# Refining a minibinder against a DUF4442 domain-containing protein

Target, a DUF4442 domain-containing protein or possibly one domain of it: MSLAPLKKAWAFLSPLPYGKTILSIGIGLFVPYTGTIRPRVLDLQPGYSKVLMRDKRVVRNHLNSVHAIALMNLAELSTGLALNFGLPDDAISILTKLEIEYHKKARGDLIAECSVLDVPKVISERHSFNIQVATRDKQGDIVTTAKAQWLVGPARR

Starting binder, 66 residues: DGAEVLSFILDRVERTAIVKVRAPNGEIATALFEWKYPGPNTLVVTISLDDGRSVELEFVFSPDDQ

Predicted starting complex, target first:
Amino acid sequence: MSLAPLKKAWAFLSPLPYGKTILSIGIGLFVPYTGTIRPRVLDLQPGYSKVLMRDKRVVRNHLNSVHAIALMNLAELSTGLALNFGLPDDAISILTKLEIEYHKKARGDLIAECSVLDVPKVISERHSFNIQVATRDKQGDIVTTAKAQWLVGPARR
Amino acid sequence: DGAEVLSFILDRVERTAIVKVRAPNGEIATALFEWKYPGPNTLVVTISLDDGRSVELEFVFSPDDQ
Repeated sequence: MSLAPLKKAWAFLSPLPYGKTILSIGIGLFVPYTGTIRPRVLDLQPGYSKVLMRDKRVVRNHLNSVHAIALMNLAELSTGLALNFGLPDDAISILTKLEIEYHKKARGDLIAECSVLDVPKVISERHSFNIQVATRDKQGDIVTTAKAQWLVGPARR
Repeated sequence: DGAEVLSFILDRVERTAIVKVRAPNGEIATALFEWKYPGPNTLVVTISLDDGRSVELEFVFSPDDQ
């Protein structure tokens, strides 16, 4: 799926004091599984994303910490946004592999910050991109690291 | 984030959602989401603000999408 419309949405909404909240609600509205972690997109630039996940009951496990699967979903979202915001409008991408390591019990609000270097301006053939993301708590401590593999190609004719 | 959601009204039959928010500066604003599926692989979303501005977003899915 091409995420070219995301760039248009960001340009329209992000200058408004409430626009990032509207965009984040829209993501949850049209991607309901992702909406369950209630992500808040704080910043997007080509090859960069910053996403907040609040520590709410819906994302907690039975040990009163953030569920491991919610952390995986946050990693998927943040890597996908960073990559796709930098891709040319005629490119599509698909997640093919996601690996995550848990370093610290995840409690409190969490921020996933993802950078992708050298996102190509032209996509003429299929390529896999390996993207890393770290999620940090309020203390700045890394609670997870993840490696996401995204297959990128030109949109079909 | 700085904005607070005051209300959210979803109508699955009409394919609309109305979101009311309070901005960090105290301003209250309403956004209207409207969507349609004009084809089997196409989603069109319109976001309208209460000041009259709007944006139309077209999402096209490939058969290979997850």

The site centers on helices near the target's N-terminus, which present a largely hydrophobic surface including F12, I22, I25, L29 and F30, with Y18 in a connecting loop. The binder lays its β-strands across this surface, and its C-terminal tail lies near target M1 and R156.

All structures and outcomes here are computed rather than measured, so every statement about binding is a prediction. Each candidate is compared with the parent, the best design so far. Residues belong to the binder unless marked as the target's.

## 1. E56I

E56, in the fifth strand, hydrogen-bonds to target K8 through its backbone. Predicted binding after E56I is stronger, and this candidate becomes the parent.

I56 keeps that bond, and A3 gains a backbone hydrogen bond to target R40. The new side chain adds no contact, so the benefit may be indirect: β-branched residues such as isoleucine favor strand geometry.

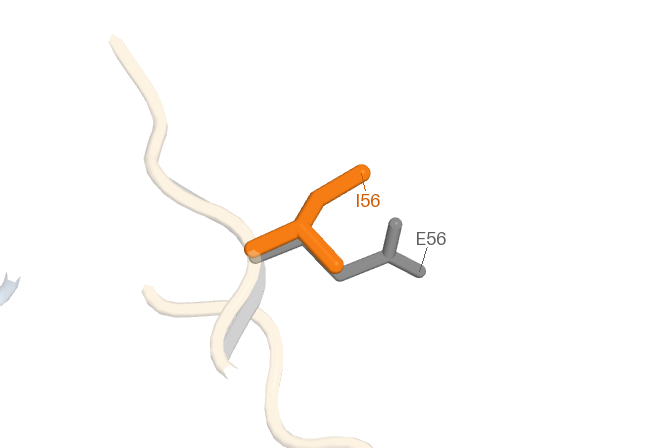
E56I, with no target residue close enough to draw; close-ups show old side chains in gray, new ones in orange and target residues in blue. Each close-up shows one of several predicted models, with close polar atoms joined by dashes; the description keeps to bonds found in a majority of the models.

## 2. I47E + L49M + F61N

In the fourth strand, I47 grazes target F12, L13 and I22, while L49 rests on target F12. Loop residue F61 contacts target M1. Here is the call: predicted binding is sharply down, and the parent stays.

E47 lies against target F12 and L13, M49 meets target F12 and Y18, and N61 has no stable partner. W35 loses target L29, while V5 and L6 reach target Y102, suggesting a shifted pose. Burying glutamate among hydrophobic groups is a plausible cost, though no substitution is isolated.

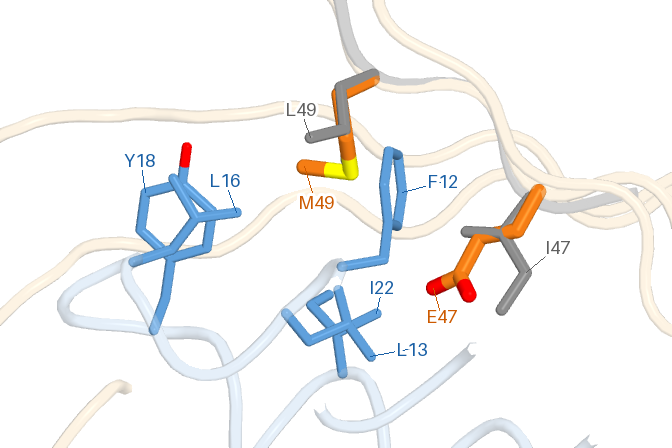
I47E and L49M near target F12, L13, L16, Y18 and I22, with the old binder overlaid on the new pose.

## 3. D65W

D65, in the tail, touches target M1 and hydrogen-bonds to its backbone. The D65W variant gains predicted affinity and becomes the parent.

W65 occupies a different patch, formed by target I92, I94, R126, L151, V152 and G153. Its broad indole ring can cover nonpolar surface that aspartate cannot, probably anchoring the tail beyond the helices.

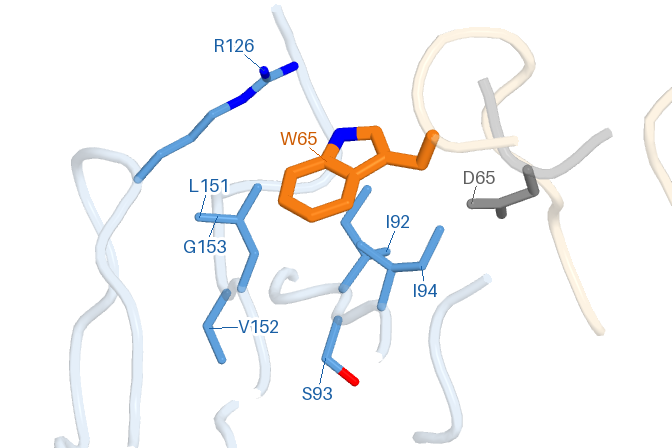
D65W with target I92, S93, I94, R126, L151, V152 and G153.

## 4. V55I

V55, in the fifth strand, sits against target K8 and F12. Modeled binding after V55I is about the same, so the parent is retained.

I55 touches the same residues. Its extra carbon apparently fits without reaching anything new.

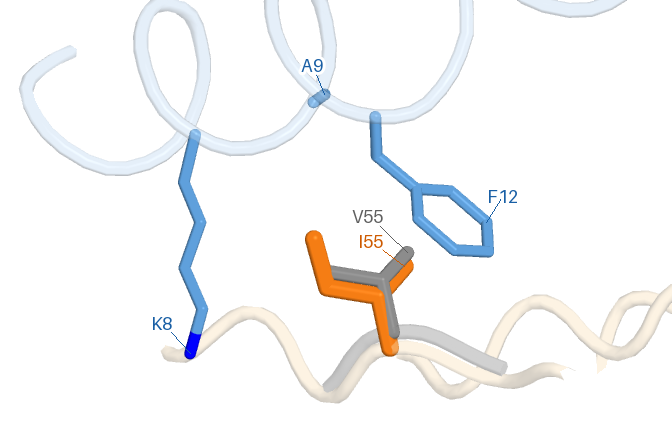
V55I beside target K8, A9 and F12.

## 5. A17V + R53I + S54P

A17, in the second strand, skims target L29. In the fifth strand, R53 lies on target F12 and S54 just brushes it. The computed call for this trio is that binding is far down, and it is dropped.

V17 now meets target L29, but I53 only grazes target F12 and P54 makes no lasting contact. V5 and F8 lose target I25, and V19 loses target I22. Proline lacks a backbone NH and may distort the strand, although the other substitutions could contribute.

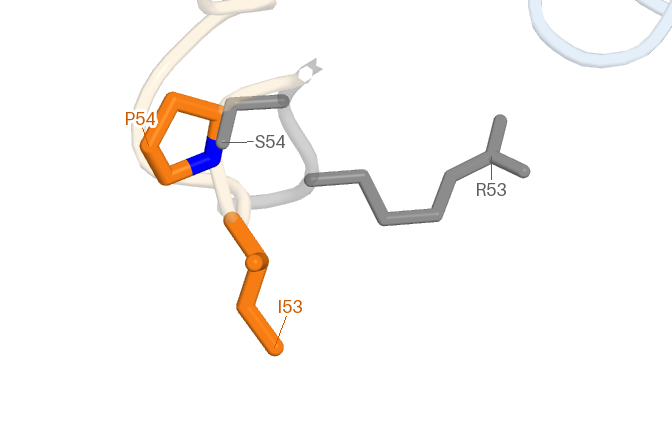
R53I and S54P, with the old binder overlaid on the new pose and no target residue near enough to draw.

## 6. F8H + A29R + S62V

F8, in the first strand, contacts target I25, and A29, in the third, contacts target Y18. S62, in the tail, lightly touches target I92 and A155. This variant is predicted to gain affinity, and all three substitutions pass into the new parent.

H8 has only slight contact with target I25, R29 stays on target Y18, and V62 settles against target I92. W65 adds hydrogen bonds involving its own backbone with target R126, and with the backbone of target P154. A better-seated tail could explain the gain, but no single substitution can be credited.

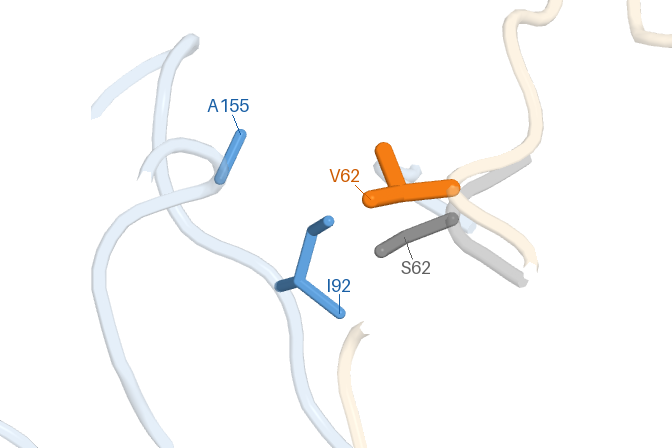
S62V beside target I92 and A155.

## 7. F59M

F59, in the fifth strand, covers target M1 and P5. Expected binding after F59M is essentially unchanged, and F59 stays.

M59 keeps target P5 but loses target M1. Elsewhere, L49 reaches target L16 and the W65 backbone bonds to target R157. A flexible hydrophobic chain seems an adequate replacement for the ring.

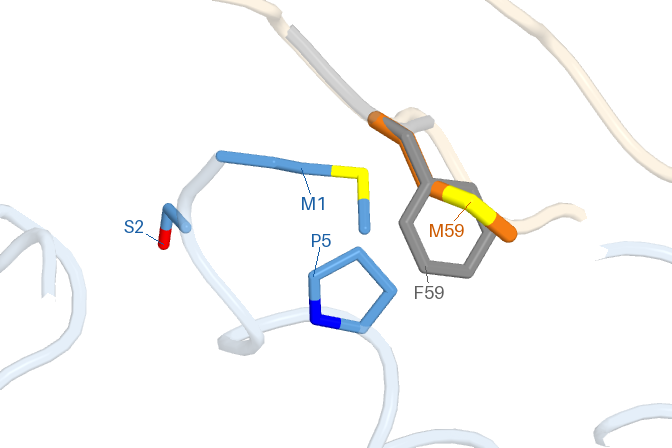
F59M with target M1, S2 and P5.

## 8. D64N

D64 forms a salt bridge with target R156 in the starting model, but has no consistent contact in the parent. The call for D64N is that predicted binding is flat, leaving the parent in place.

N64 also lacks a partner, though D1 gains a hydrogen bond to target T21. With the salt bridge already gone, removing the charge probably costs little.

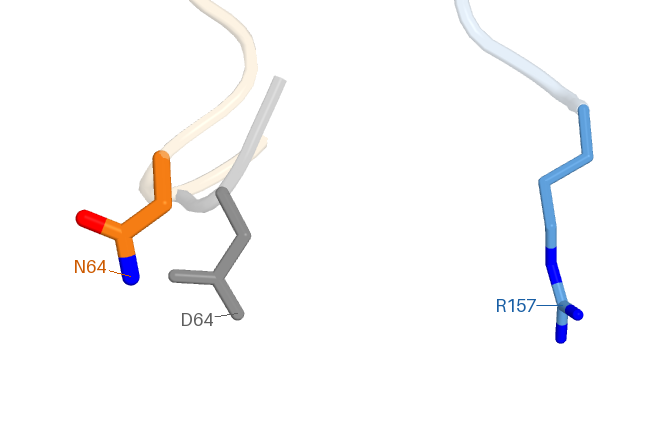
D64N near target R157.

## 9. V21E

V21, in the second strand, rests against target Y18. The V21E variant loses a great deal of predicted affinity and is set aside.

E21 contacts target T21 instead. V19 loses target I22, and A3 loses both target T21 and its hydrogen bond to target R40. A carboxylate is costly to strip of water, and placing one on this nonpolar face likely unsettles its neighbors.

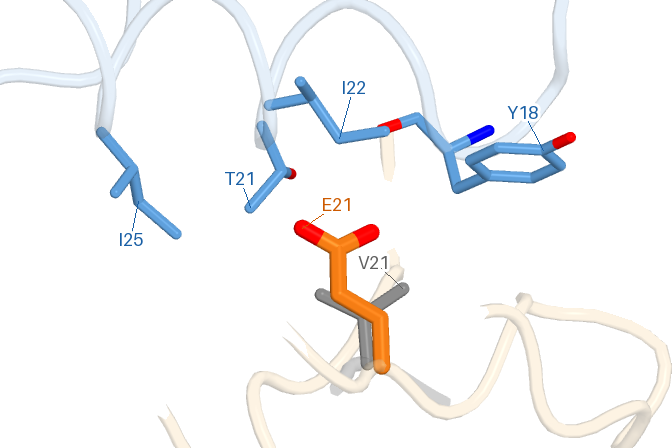
V21E among target Y18, T21, I22 and I25.

## 10. S54K

S54 makes only glancing contact with target F12. Computed binding after S54K is about the same, and serine is kept.

K54 is equally peripheral, while D1 picks up target P17, Y18 and G19. Strand side chains alternate sides, so position 54 probably points away from the surface its neighbors touch.

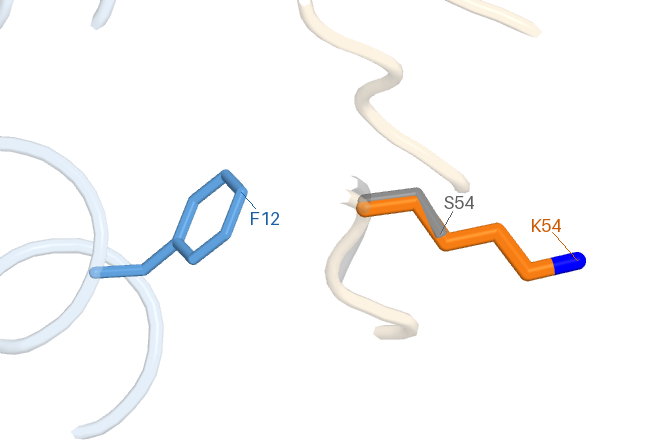
S54K near target F12.

## 11. V55I

V55 still contacts target K8 and F12, and isoleucine is now tried in the current parent. The modeled call is that binding is flat, so valine remains.

I55 again keeps the same partners, suggesting that the intervening substitutions create no use for extra bulk here.

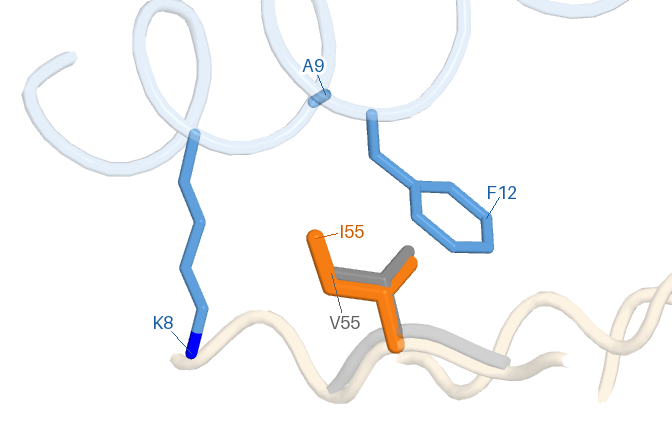
V55I with target K8, A9 and F12.

## 12. S54V

S54 lies at the fringe of target F12. The S54V variant keeps its predicted affinity and does not replace the parent.

V54 hardly reaches the ring either. The similar results for serine, lysine and valine fit a side chain with little role in the interface.

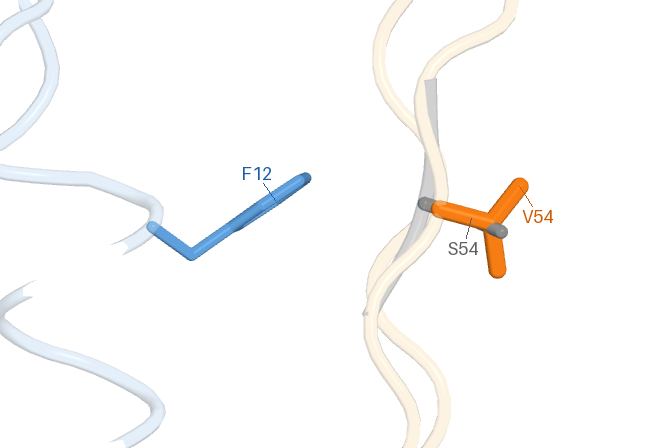
S54V near target F12.

## 13. I56V

I56 holds target K8 through a backbone hydrogen bond. Predicted binding after I56V is much the same, and isoleucine stays.

V56 preserves the bond, and D1 touches target P17, Y18 and G19. Valine is also β-branched, consistent with this position supporting the strand.

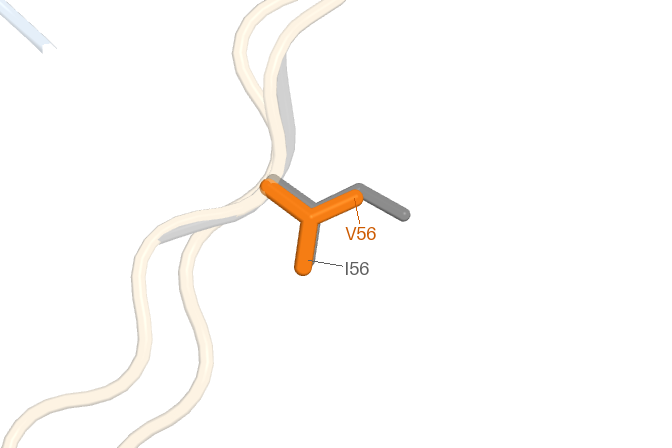
I56V, with no target residue within drawing range.

## 14. F61D

F61 leans on target M1. Here is the call for F61D: expected binding is flat, and the parent stands.

D61 nearly loses that contact, while D1 reaches target P17, Y18 and K20. This loop position is probably exposed enough to tolerate charge. The result also hints that losing the ring is not the main problem in candidate 2.

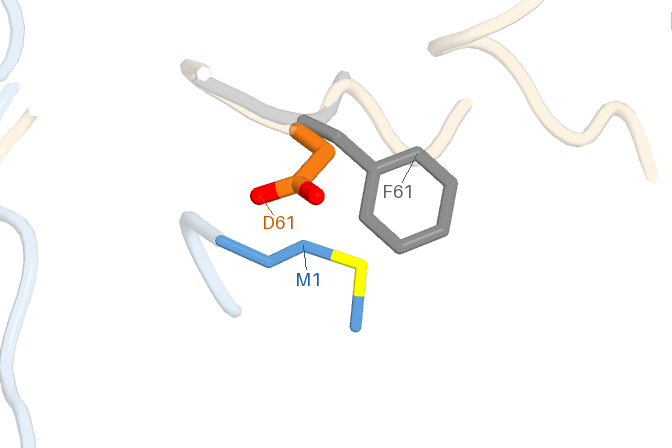
F61D beside target M1.

## 15. V55A

V55 spans target K8 and F12. The V55A variant holds its modeled affinity, and the parent is unchanged.

A55 retains only target F12, and L57 loses target P5, but I47 closes onto target F12 and L13. Nearby repacking may compensate for the smaller side chain.

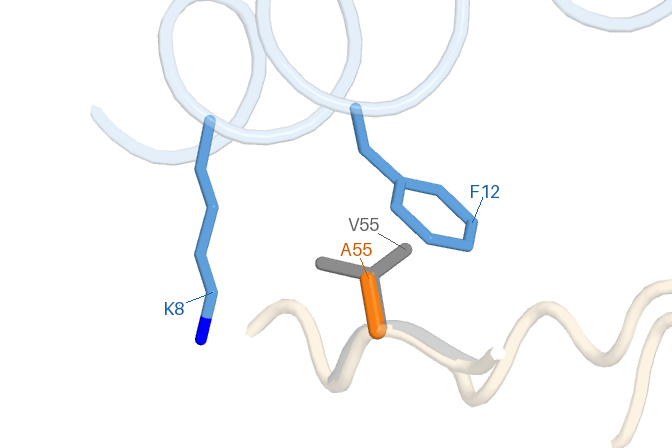
V55A with target K8 and F12.

## 16. W65D

W65 covers the patch around target I92, I94 and L151, with hydrogen bonds to target R126 and P154. Predicted binding after W65D is weaker, so tryptophan stays.

D65 finds no stable contact and Q66 loses target I94, although V62 gains target A155. This reversal supports the inference that the large ring anchors the tail.

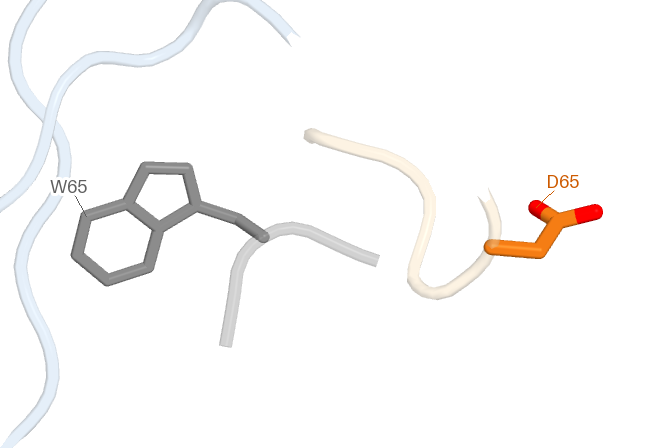
W65D, with the old binder overlaid on the new pose and no target residue close enough to draw.

## The resulting design

The best design is candidate 6, carrying F8H + A29R + E56I + S62V + W65 in place of D65. Its predicted binding is far stronger than the starting binder's, and its interface is modeled with confidence.

Final binder: DGAEVLSHILDRVERTAIVKVRAPNGEIRTALFEWKYPGPNTLVVTISLDDGRSVILEFVFVPDWQ

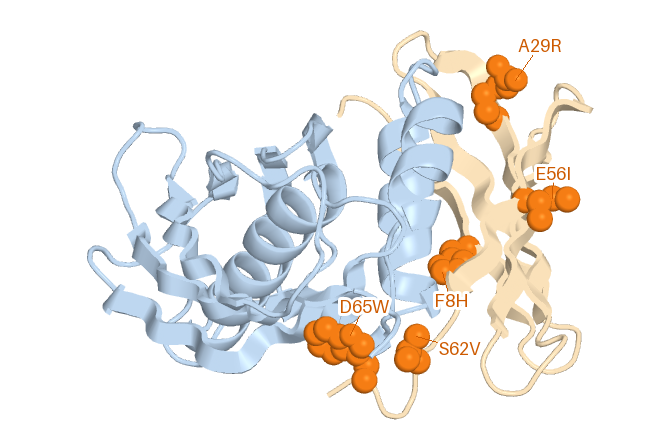
The final complex, with the target in pale blue, the binder in pale orange and side chains that differ from the start as orange spheres.

## What this target wants from a binder

The predictions favor a nonpolar sheet face over the target's helices. V19 and V21 cover target I22, I25 and Y18, while F33, W35, L43 and V45 together cover target I22, G26, L29 and F30. L49, V55 and L57 extend the contact across target F12, K8 and P5. Several of these positions are never varied, so their importance is inferred from contacts alone.

The models also favor tryptophan at 65, reaching the patch around target I92, I94 and L151, and a β-branched residue at 56. V62 adjoins that patch, though its benefit is not isolated. Position 55 accepts alanine, valine or isoleucine, position 59 accepts phenylalanine or methionine, and positions 54, 61 and 64 tolerate polar side chains.

The predictions argue against glutamate at 21 and aspartate at 65. Glutamate at 47 and proline at 54 also deserve caution, although each appears only alongside other substitutions.